Student: The target is the transcriptional repressor NrdR: MRCAHCGERETRVVDSRDLDDSATIRRRRECSACATRFTTYERVEAARLVIVKRDGGRQEFDREKLASGLRKALTRRPVAEDAAEKAADEIETELRSQGTTEVDSSRVGALAMAKLRELDQIAYIRFASVYQSFDDLEALKREVDSLYAERGDDSVEADHRPTVGKAGKSGKAGRAGKTGR

The starting minibinder is: EYSSEYSRYEEEDGTISILLLVFKDEDGRTVYLTVILELDKDGNFRLIFIERDEDGNVLNLYETSDDEFVKYFVQ

Tutor: All structures and binding effects here are computed predictions, not experimental measurements.

Student: What does Y62->E do, in the binder's fifth strand?

Tutor: It is expected to leave affinity about the same, so the start remains the running best. The tyrosine hydrogen-bonds to the backbone of target K72 and lies against T75 and R126. Glutamate keeps the R126 contact and trades the others for a salt bridge with target R76, apparently an even exchange.

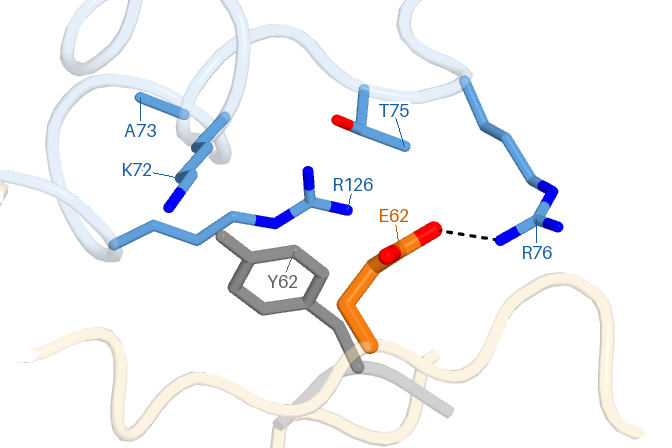
Y62->E beside target K72, T75, R76 and R126, with the old side chain gray, the new one orange and target residues blue. Only one of the repeated predictions is pictured each time, with dashes for its possible hydrogen bonds; only those that persist from model to model count as bonds in the text.

Student: And Y9->E, in the first strand?

Tutor: That design is far inferior by the score. The tyrosine rests on target G165 and K166 and hydrogen-bonds to the G165 backbone. With glutamate, no reliable binding pose emerges. The ring may matter, but this stretch of the target looks flexible, so the cause is uncertain.

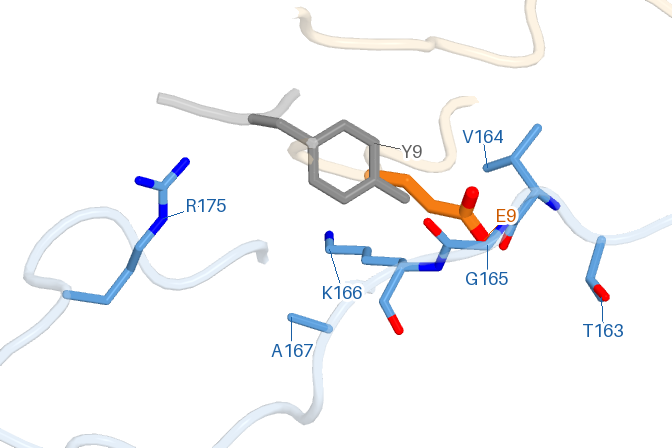
Y9->E overlaid on the earlier pose, near target V164, G165 and K166.

Student: What about Y2->V, near the binder's N-terminus?

Tutor: It is expected to reduce affinity sharply. The tyrosine covers target V144, D145 and Y148, hydrogen-bonding to the side chain and backbone of D145. Valine touches only Y148, which suggests that this helix calls for both reach and a polar tip.

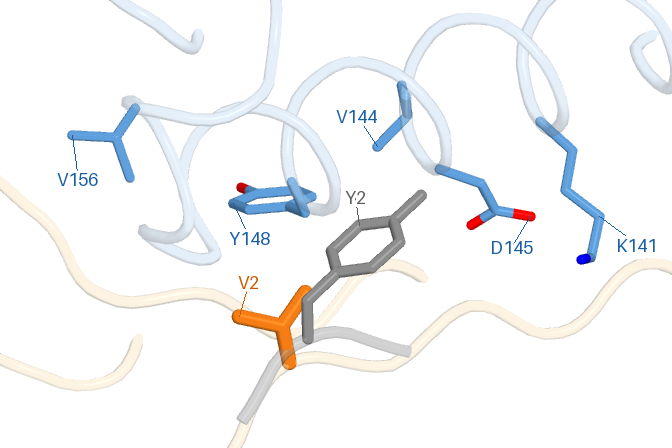
Y2->V with target V144, D145 and Y148.

Student: How does L19->V fare, in the second strand?

Tutor: By the score, it is much inferior. Leucine nestles against target L137, L140 and K141, while the valine design has no dependable pose. Valine is also hydrophobic, but probably too short to fill that space.

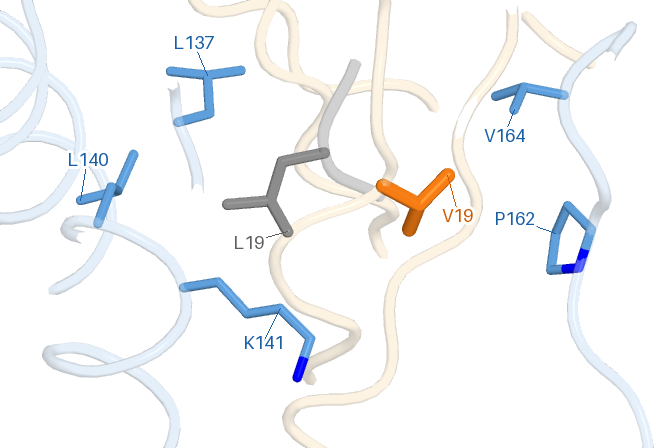
L19->V overlaid on the earlier pose, by target L137, L140 and K141.

Student: And F73->Y, in the binder's helix?

Tutor: This edit is expected to enhance affinity, and the design becomes the running best. Phenylalanine contacts target L66, V108 and F127. In a shifted pose, tyrosine keeps L66, meets target I51, F61 and K65, and hydrogen-bonds to the backbone of target D62. The hydroxyl plausibly anchors the ring while preserving hydrophobic packing.

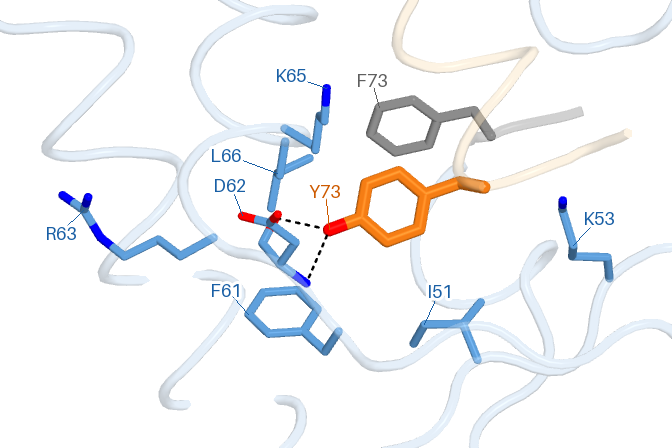
F73->Y among target I51, F61, D62, K65 and L66.

Student: With Y73 carried forward, what about S17->Q in the second strand together with E63->W in the fifth?

Tutor: The pair is inferior to the running best by the score. Glutamine keeps serine's contact with target L137 and adds hydrogen bonds to the D135 and L137 backbone. Neither residue at binder position 63 engages the target steadily. The pose moves and binder D66 loses its salt bridge with target K72, but this design cannot assign the loss to either edit.

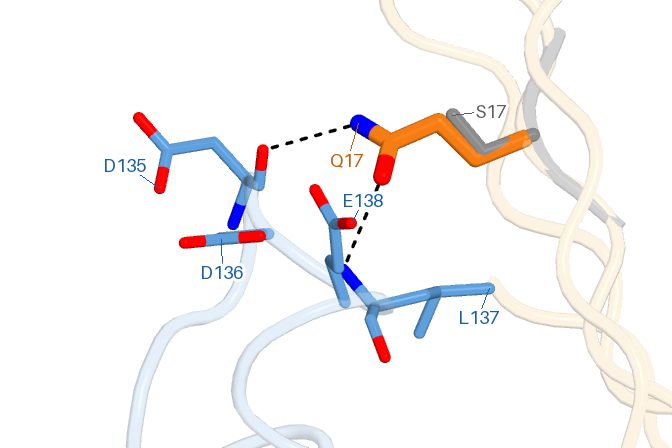
S17->Q near target D135 and L137, with the old binder overlaid on the new pose.

Student: Suppose V35->I, in the third strand, accompanies E63->W?

Tutor: A large reduction in affinity is expected. Isoleucine touches target L137 just as valine does, and W63 finds no steady partner. As the pose shifts, binder Y2 loses its bond to the target D145 backbone and binder F49 leaves target I125. The edits' separate effects are unclear.

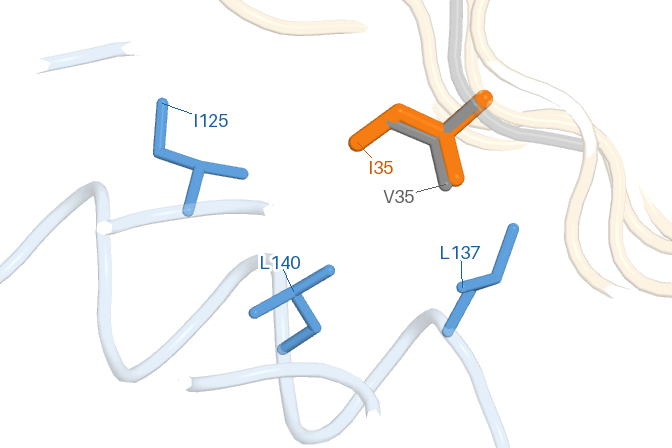
V35->I near target I125, L137 and L140, with the old binder overlaid on the new pose.

Student: What happens with E51->F, in the fourth strand?

Tutor: The score rates it far inferior. Glutamate forms a salt bridge with target R77 and leans on I122, whereas the phenylalanine design yields no trustworthy pose. A bulky, uncharged ring seems a poor substitute for an acid beside arginine.

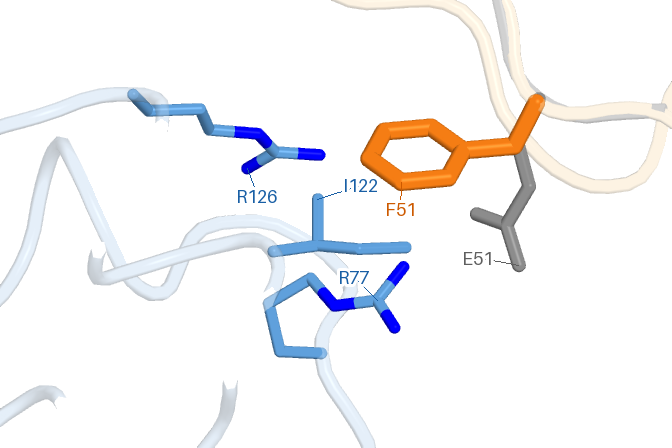
E51->F overlaid on the earlier pose, by target R77, I122 and R126.

Student: And E63->W by itself?

Tutor: Alone, it is expected to reduce affinity greatly. Like the glutamate, the tryptophan makes no lasting target contact. Binder L61 loses its backbone hydrogen bond to target R76, while the binder's C-terminus gains backbone bonds to target R54. These changes hardly explain so large a drop, but W63 could account for the losses in both earlier pairs.

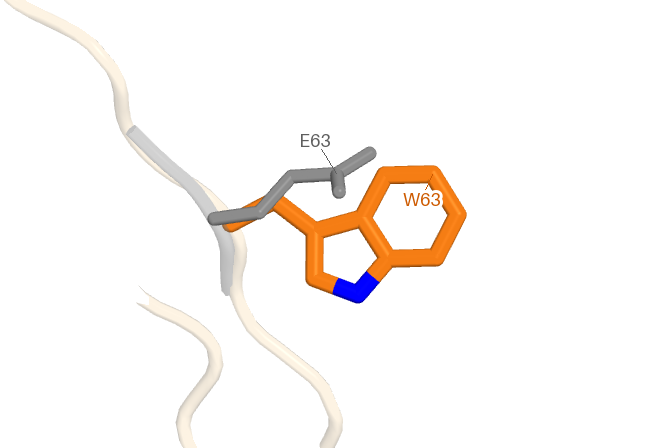
E63->W, with no target residue near enough to draw.

Student: What about S7->D in the first strand with L47->Y in the fourth?

Tutor: That design is much inferior by the score. Binder position 7 stays off the target. Where leucine touches target S129, tyrosine meets F134, L137 and L140 and hydrogen-bonds to the F134 and D136 backbone. However, the pose shifts and binder Y2 loses its hold on target V144 and D145. The new contacts may cost better ones, though neither edit is isolated.

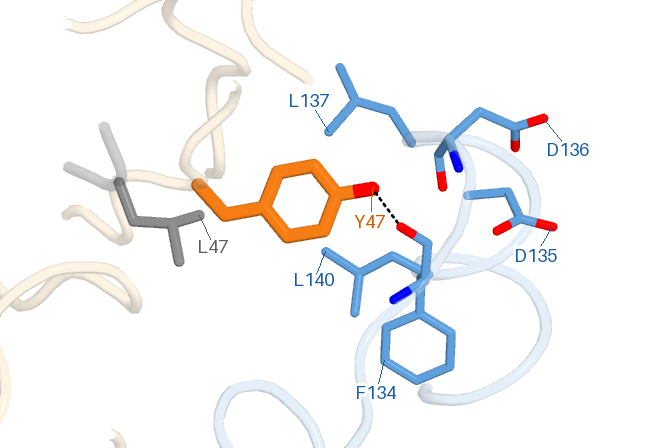
L47->Y near target F134, D136, L137 and L140, with the old binder overlaid on the new pose.

Student: How does S17->Q do alone?

Tutor: Expected affinity is essentially unchanged, and the edit is not kept. Glutamine again adds bonds to the backbone of target D135 and L137, but binder Y6 loses its bond to target D136, perhaps cancelling the gain. The earlier pair's loss therefore more likely involves W63.

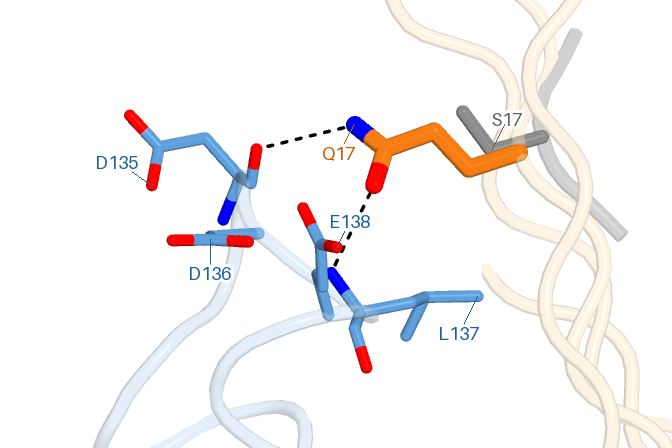
S17->Q with target D135, D136 and L137.

Student: And E51->N?

Tutor: It is expected to reduce affinity. Asparagine only grazes target R77 and I122, the salt bridge disappears, and the pose moves. Since a small amide and a large ring both fall short, glutamate's charge and reach probably matter here.

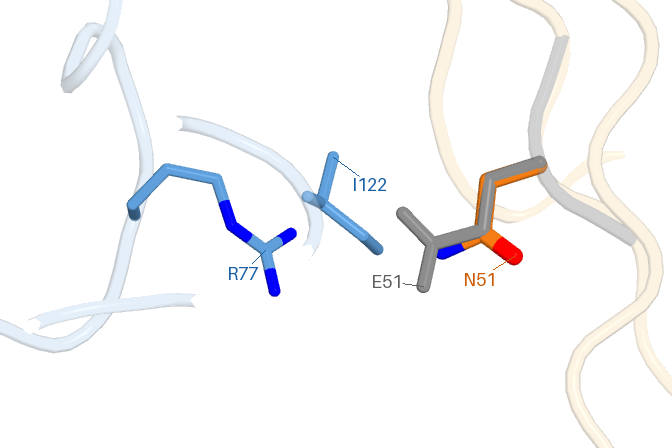
E51->N by target R77 and I122, with the old binder overlaid on the new pose.

Student: What does L47->E do?

Tutor: By the score, it is inferior. Leucine's packing against target S129 becomes a hydrogen bond, and the salt bridge from binder D66 to target K72 is lost. With target V130 and L137 nearby, one plausible reading is that the bond cannot repay placing a charge in nonpolar surroundings.

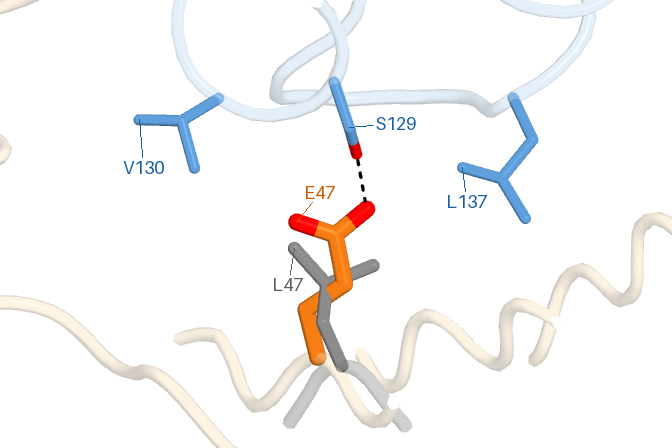
L47->E with target S129, V130 and L137.

Student: What about L59->D with E63->W, both in the fifth strand?

Tutor: Together they are expected to enhance affinity greatly, giving a new running best. L59 has no steady target contact, but aspartate forms salt bridges with target R76 and R126. The pose shifts, and W63 now lies against target G69, K72, A73 and V130, while binder L61 settles onto target K72 and T75. The acid may draw the strand into a position where tryptophan fits. Without a design carrying L59->D alone, the credit belongs to the pair.

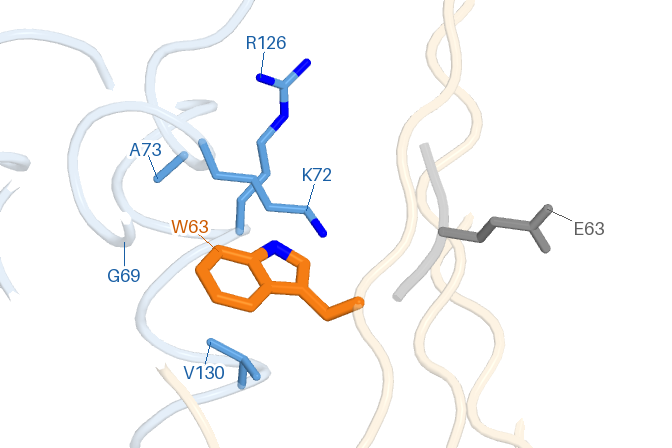
E63->W among target G69, K72, A73 and V130, with the old binder overlaid on the new pose.

Student: Keeping both of those, what does E10->I do in the first strand?

Tutor: It is level with the running best by the score and is not carried forward. Neither side chain holds a steady contact with the target, which fits the lack of change.

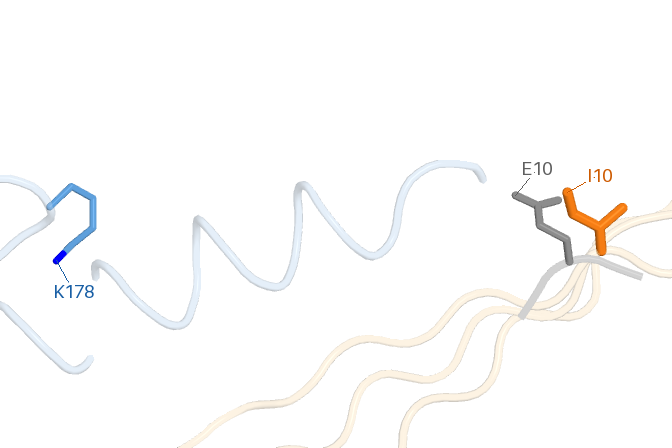
E10->I with target K178.

Student: And F23->Q in the second strand, with E68->N in the helix?

Tutor: Affinity is expected to fall steeply. Binder F23 packs against target I122, I125 and Y148, while E68 merely brushes target K65. The edited design has no reliable pose. Losing the ring from a hydrophobic patch is the likelier cause, though the edits are not separated.

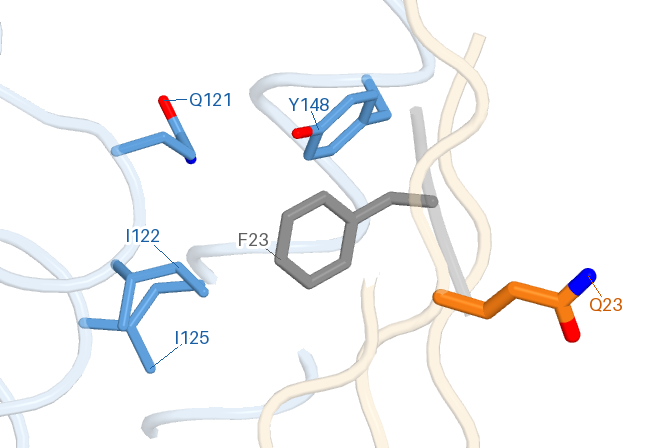
F23->Q overlaid on the earlier pose, by target I122, I125 and Y148.

Student: How about L19->A with L61->V?

Tutor: The pair is far inferior by the score. Alanine gives up leucine's packing on target L140 and K141 and scarcely reaches L137, while V61 loses target K72 and T75. The pose also shifts. Both shorter side chains may leave gaps, which agrees with L19->V, but their shares are unknown.

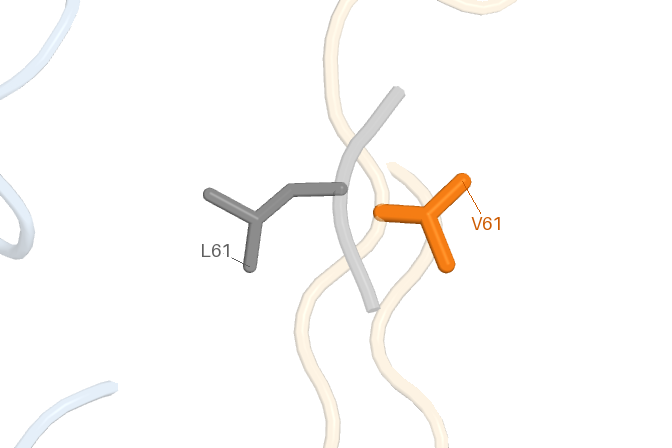
L61->V with the old binder overlaid on the new pose and no target residue near enough to draw.

Student: And V74->P, in the binder's helix?

Tutor: It is expected to reduce affinity. Valine sits against target Y131 and F134, whereas proline only skims target S105. Binder Y73 also loses target I51, and binder L47 loses target F134. Proline lacks a backbone NH and may distort the helix end, loosening the packing around it.

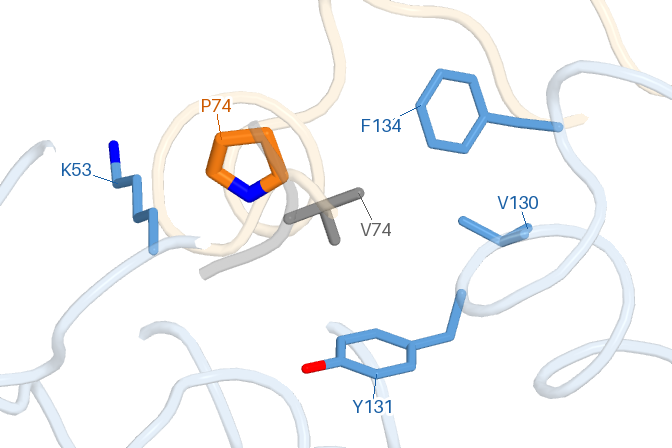
V74->P with target V130, Y131 and F134.

Student: Which design is best overall?

Tutor: The one carrying F73->Y, L59->D and E63->W. It is far superior to the start by the score, and its interface is predicted with confidence.

Its sequence is: EYSSEYSRYEEEDGTISILLLVFKDEDGRTVYLTVILELDKDGNFRLIFIERDEDGNVDNLYWTSDDEFVKYYVQ

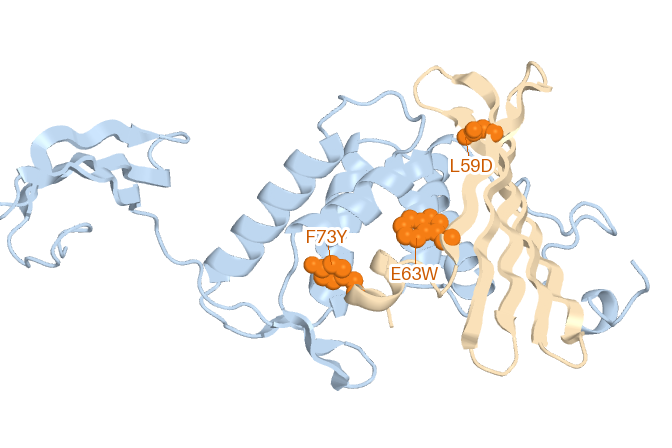
The whole final complex, with the target pale blue, the binder pale orange and side chains that differ from the start as orange spheres.

Student: So what does this target want from a binder?

Tutor: The predictions favor a hydrophobic sheet face with well-placed polar anchors. Binder L19 and F23 supply nonpolar bulk against target L140, I122, I125 and Y148, and L47 covers target S129, V130 and F134. At binder position 2, tyrosine both packs and hydrogen-bonds around target D145.

The basic patch of target R76, R77 and R126 favors acids at binder positions 51 and 59. Beside it, binder L61 and W63 cover the helix around target K72, though tryptophan is favored only in the design that also has D59. In the binder's helix, Y73 suits the site by target F61, D62 and L66, and V74 suits target Y131 and F134.

The predictions argue against shortening binder residues 2 or 19, removing the acid at 51, or placing glutamate at 47 or proline at 74. They also disfavor glutamate at 9, for less clear reasons. Binder positions 10, 17 and 62 tolerate the replacements tried, and an added hydrogen bond or salt bridge offers little predicted benefit when it displaces existing contacts.